User: What kind of binder suits this plastocyanin from Streptomycetaceae, and where does it sit? The starting design is a minibinder of 90 residues.

Target, possibly one domain of the protein: MNTSRLRPALGLLLLLAATACSSGSGGGSASSTPTPAVSSSAAVSPSAASPSPSAVSSSASPSAAVSSPAAAVQVTIKEFTFGPDKFTVSPGAKVTVVNEDSTAHTLTATGKGGFDSGTIGGGKTATFTAPTAPGSYPFICSLHQFMKGTLTVA

Starting binder: QNMSDKQMRAMPEEELFQLVRYFIKKILREDYGIPISNDIADLLVYEFREYLREKLGVGSFREAAHKISWNEFVRYIEEFTREVKREALQ

Co-folded model of the target and the binder:
């Protein structure tokens, strides 16, 4: 392979890709063919729902009316990036972190706040509890320290 | 300080491939306004591997990771991507 022969071809490919990206409004069909027969039906249905303590007298009925607050925050990790990498939560909110990369990641406070998702394996999900004190709380992936973000409590 | 070097050197070849793809896509999009598909990005990662072979005499990203620092690795990605942009505009 000779770089001089491939460099002009790559330049041409890059131009074509840029044009295709601007006109690619209908290109999502491949992503809409998931494998419906996957393991989700085996792990989720049976036991987790049963012990849902609806008998927990913690107001199963009225909490629905009160809990229309700021939606639960989900942070997705994809391509070594937190999305969103800056976000605001209520004091003590649960934050859900979904790792869409195949490599492991964390969401770990770098100073005050003390939150840490722990290691999130590829394709896995974790949660952590945000601090209760208002303020800005920087975080990283402890495994890939160029990955950074900021959690604000307000 | 050298936490990034240590982390880079612990990465397997496939993870380094994905990391290079991430930086190429990021630089093209953010610095030059050229979004590319993953298929095109993969072709550029293969070309970058050959670029490193010519510049450093290395045969893999892991070999490069043990020969140069994290900052140097990123600088090579930036230089390569600038060359790609220059060729694409010619």

Reply: The site has two parts. Target loops supply the rings of Phe80 and Phe146, along with Glu79, Thr103 and the stretch from Ser142 to Gln145. A helical segment adds Arg7 and several leucines. All the structures and binding effects here are computed, so however plausible, none is a measurement.

User: Each trial makes substitutions in the parent, the best binder so far. What about Met3 to His with Ile40 to Tyr?

Reply: Met3 grazes target Gln145, and Ile40 rests against target Leu13 and Ala17. Predicted affinity falls, and no reliable pose emerges. Tyrosine may be too bulky for that patch, but either substitution could be responsible.

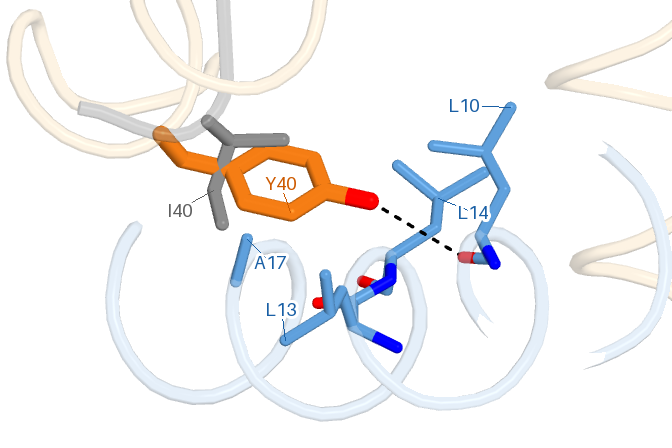
Ile40 to Tyr near target Leu10, Leu13, Leu14 and Ala17, with the old side chain gray, the new one orange and target residues blue. In every panel, a dashed line is a polar contact in that particular model; the description keeps to bonds found in a majority of the models.

User: And Gln7 to Leu?

Reply: Gln7 hydrogen-bonds to the backbone of target Ser142. Leucine is predicted to weaken binding, leaving the binder's placement uncertain. The likely reason is that its side chain cannot make that bond.

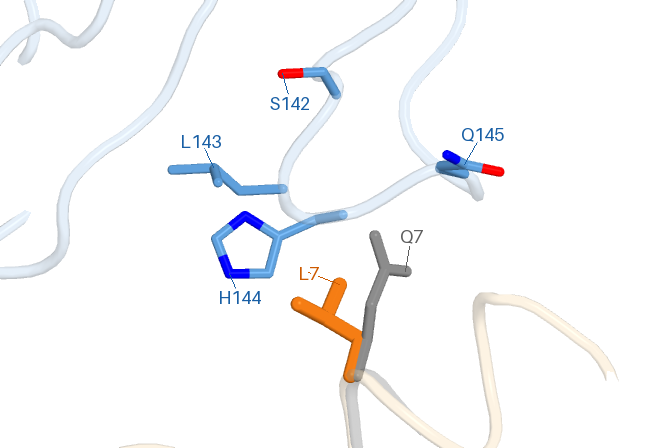
Gln7 to Leu, overlaid on the parent's pose, beside target Ser142 to Gln145.

User: How about Met3 to Gln with Glu15 to His?

Reply: Met3 brushes target Gln145, while Glu15 lies against target Thr103 and hydrogen-bonds to it. By the model, this variant is less likely to bind, and it has no dependable pose. Histidine may disrupt the bond, though its effect is not isolated.

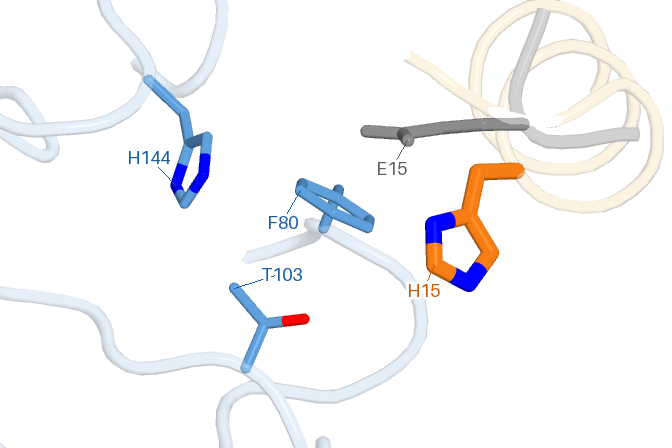
Glu15 to His near target Phe80, Thr103 and His144.

User: What does Glu15 to Asp do?

Reply: This alters the same contact with target Thr103. Predicted affinity falls, with no clear placement. Aspartate keeps the charge but is one carbon shorter, which suggests that reach matters.

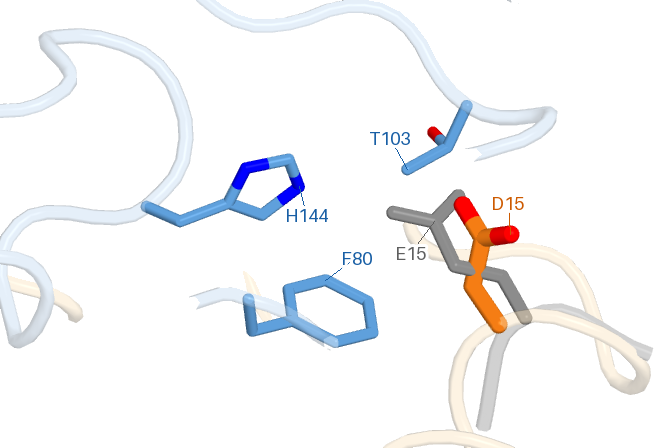
Glu15 to Asp, overlaid on the parent's pose, near target Phe80, Thr103 and His144.

User: Gln7 to Ile with Leu19 to Thr?

Reply: Gln7 bonds to target Ser142, and Leu19 sits against target Phe80 and Phe146. The pair is predicted to weaken binding and gives no trustworthy pose. Losing a hydrogen bond could explain this, as could putting a smaller, polar residue against the rings.

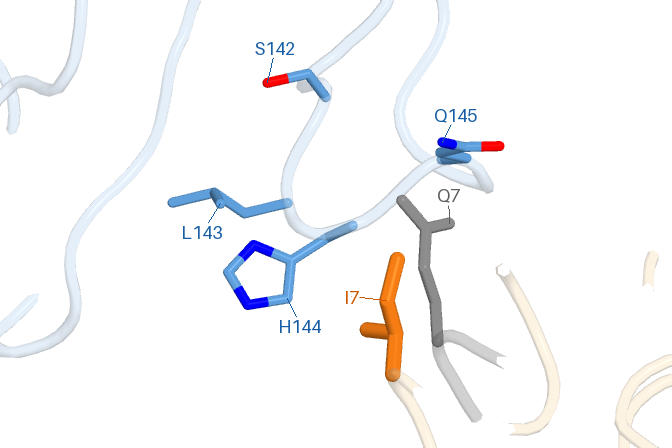
Gln7 to Ile beside target Ser142 to Gln145.

User: And Gln7 to Leu with His66 to Phe?

Reply: Gln7 has its bond to target Ser142, whereas His66 makes no lasting contact. Predicted affinity falls, and the pose is unresolved. Phenylalanine apparently fails to make up for leucine at position 7.

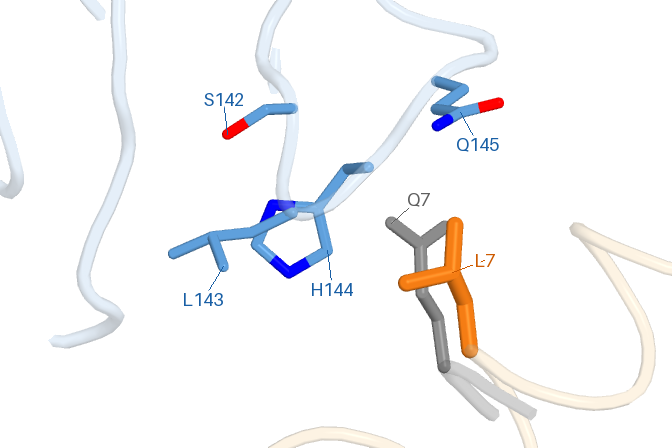
Gln7 to Leu beside target Ser142 to Gln145.

User: What about Ser4 to Met with Gln7 to Asn?

Reply: Ser4 has no stable partner, and Gln7 bonds to target Ser142. Predicted affinity rises sharply, and this becomes the parent. In a shifted pose, Met4 lies against target His144, Gln145 and Phe146, while Asn7 hydrogen-bonds to the backbones of both target Ser142 and Leu143. Binder Glu47 loses contact with target Leu6.

Methionine probably buries more surface while the shorter amide fits the loop's backbone, but their contributions cannot be separated here.

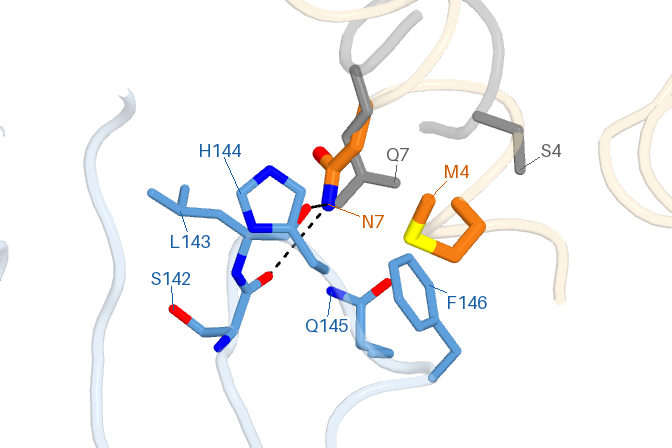
Ser4 to Met and Gln7 to Asn beside target Ser142 to Phe146.

User: How does Lys55 to Ile compare with that parent?

Reply: Lys55 has no regular contact with the target. Predicted affinity is essentially unchanged, so the parent stays. Isoleucine finds no partner either, and a new salt bridge between binder Glu54 and target Arg5 brings no evident benefit.

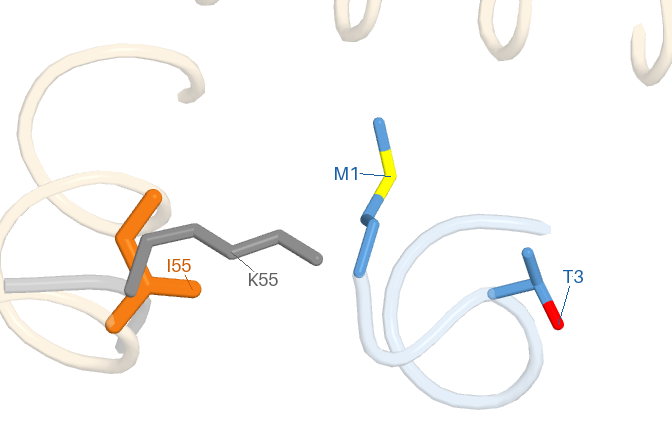
Lys55 to Ile with target Met1 and Thr3.

User: And Arg53 to Met?

Reply: Arg53 also lacks a steady target partner. The substitution is predicted to weaken binding. Methionine gains none, so the contacts do not explain the result.

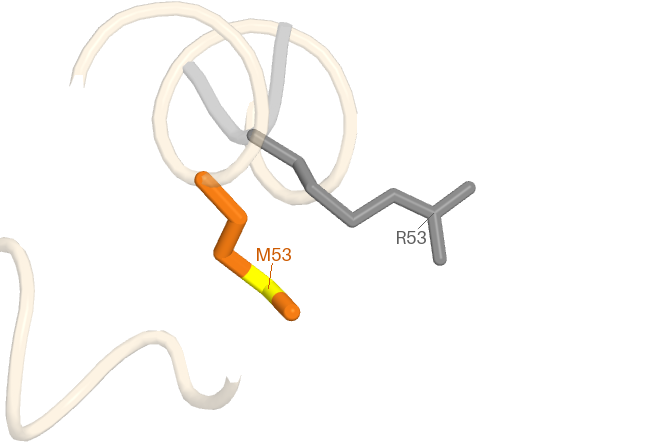
Arg53 to Met, with no target residue near enough to draw.

User: Met4 to Arg together with Arg53 to Met?

Reply: Met4 covers target His144, Gln145 and Phe146, while Arg53 is off the interface. The model makes this variant far less likely to bind and cannot place it reliably. The loss exceeds that of Arg53 to Met alone, suggesting that a charged side chain suits position 4 poorly.

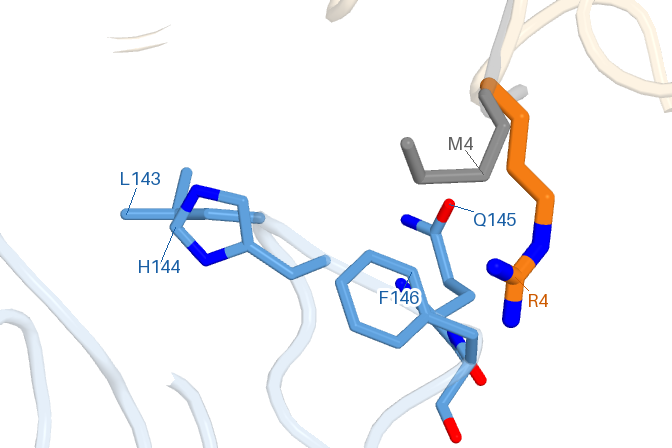
Met4 to Arg, overlaid on the parent's pose, beside target Leu143 to Phe146.

User: What of Leu56 to Phe with Glu83 to Ala?

Reply: Leu56 makes no persistent contact. Glu83, salt-bridged to target Arg7 in the starting design, only skims target Ser4 and Leu6 in this parent. Predicted affinity falls steeply. Neither new residue holds the target, the pose moves, and binder Glu15 loses a hydrogen bond to target His144. Either substitution might act indirectly by disturbing the binder's helices.

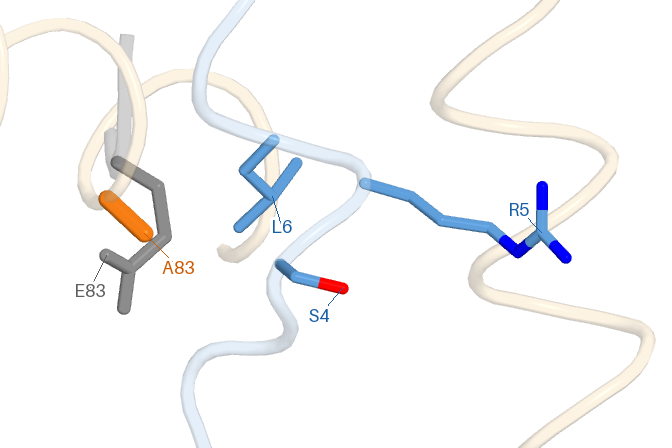
Glu83 to Ala near target Ser4, Arg5 and Leu6.

User: And Asn7 to His with Lys55 to Met?

Reply: Asn7 bonds to the backbone of target Ser142 and Leu143, and Lys55 has no target partner. This is predicted to weaken binding greatly, with no convincing pose. Since position 55 tolerates isoleucine, suspicion falls on histidine, whose ring may not reproduce the amide's bonds.

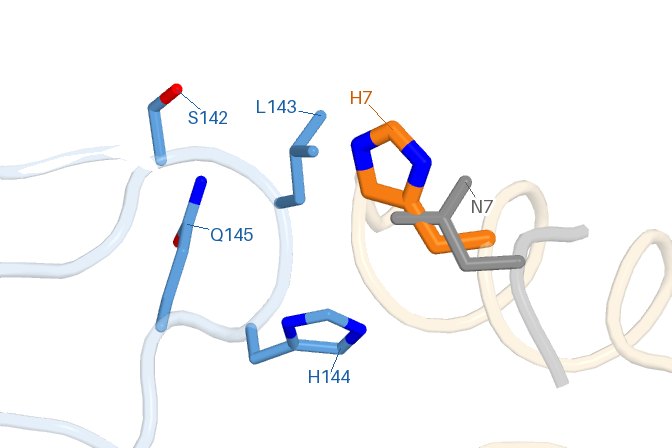
Asn7 to His beside target Ser142 to Gln145.

User: How about Lys25 to Leu with Ala88 to Ile?

Reply: Lys25 forms a salt bridge with target Glu79, and Ala88 touches target Leu14. Binding is less likely, by the model. Ile88 still meets that leucine, but Leu25 has no steady contact. The lost salt bridge is a plausible cause, though extra bulk at position 88 may contribute.

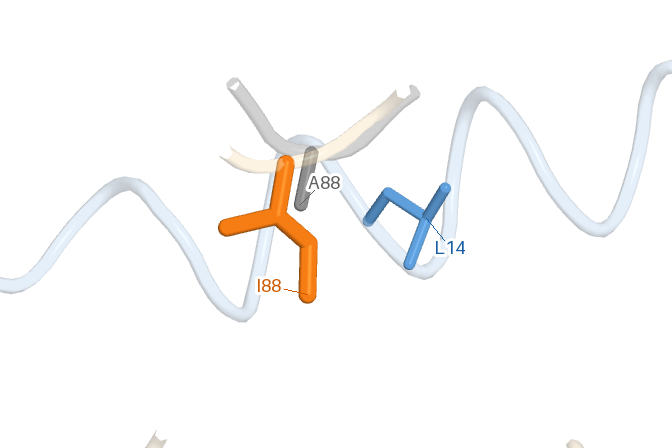
Ala88 to Ile beside target Leu14, with the parent overlaid on the new pose.

User: Met4 to Thr with Lys55 to Val?

Reply: Met4 spans target His144 to Phe146, while Lys55 lies outside the interface. Predicted affinity falls. Thr4 only grazes target Gln145, and Val55 gains no partner. Threonine is probably too short to cover the loop.

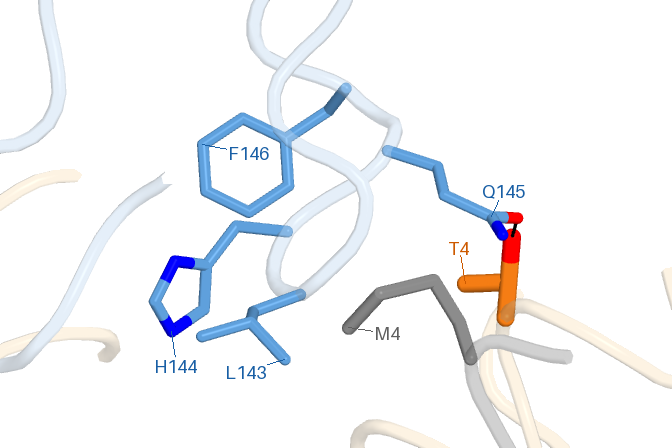
Met4 to Thr beside target Leu143 to Phe146.

User: What about Gln18 to Leu with Leu44 to Ile?

Reply: Gln18 hydrogen-bonds to target Ser102, and Leu44 leans on target Leu10. The pair is predicted to strengthen binding, and both substitutions pass into the parent. Leu18 now sits against target Phe80, while Ile44 has no stable contact. Binder Glu15 loses its bond to target Thr103, and binder Leu19 loses touch with target Phe80. Nonpolar packing by Leu18 may outweigh these losses, but neither substitution is tested alone.

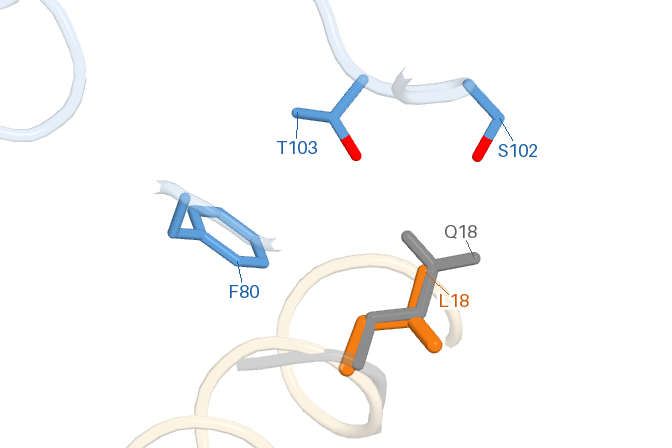
Gln18 to Leu near target Phe80, Ser102 and Thr103.

User: And Leu19 to Ile?

Reply: In this parent, Leu19 packs only against target Phe146. Predicted affinity rises, and the substitution is kept. Ile19 meets both target Phe80 and Phe146, probably because branching nearer the backbone positions it better against the two rings.

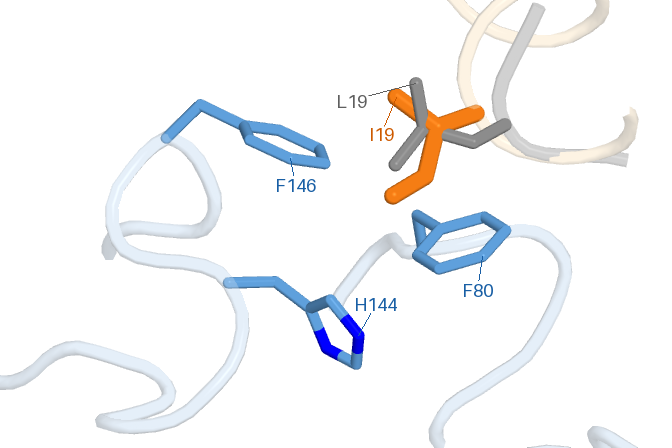
Leu19 to Ile near target Phe80, His144 and Phe146.

User: Which design is best overall?

Reply: The one combining Ser4 to Met, Gln7 to Asn, Gln18 to Leu, Leu19 to Ile and Leu44 to Ile. Its predicted affinity is far above the starting design's, and its interface is modelled with confidence.

Final binder: QNMMDKNMRAMPEEELFLIVRYFIKKILREDYGIPISNDIADLIVYEFREYLREKLGVGSFREAAHKISWNEFVRYIEEFTREVKREALQ

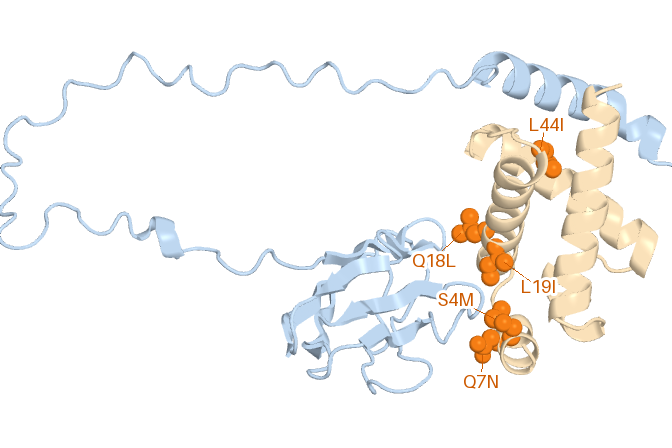
The whole final complex, with the target pale blue, the binder pale orange and side chains that differ from the start as orange spheres.

User: So what does this target want from a binder?

Reply: The predictions favor nonpolar cover for target Phe80 and Phe146, supplied by binder Leu18, Ile19, Tyr22, Phe23 and Trp70, with a long, uncharged Met4 along target His144 to Phe146. They also favor well-placed polar groups on the binder: a short amide at position 7 for the target's backbone, glutamate at 15 reaching target Thr103 and His144, and lysine at 25 opposite target Glu79.

On the helical segment, binder Leu43, Glu47, Val84 and Ala88 meet the target's leucines, and binder Glu87 pairs with target Arg7, though most of these positions are untested.

The predictions argue against leucine at binder position 7, aspartate at 15 and methionine at 53. With less certainty, because the substitutions come in pairs, they also discourage a charged or short residue at 4, isoleucine or histidine at 7, threonine at 19, removing the charge at 25, and combining Phe56 with Ala83.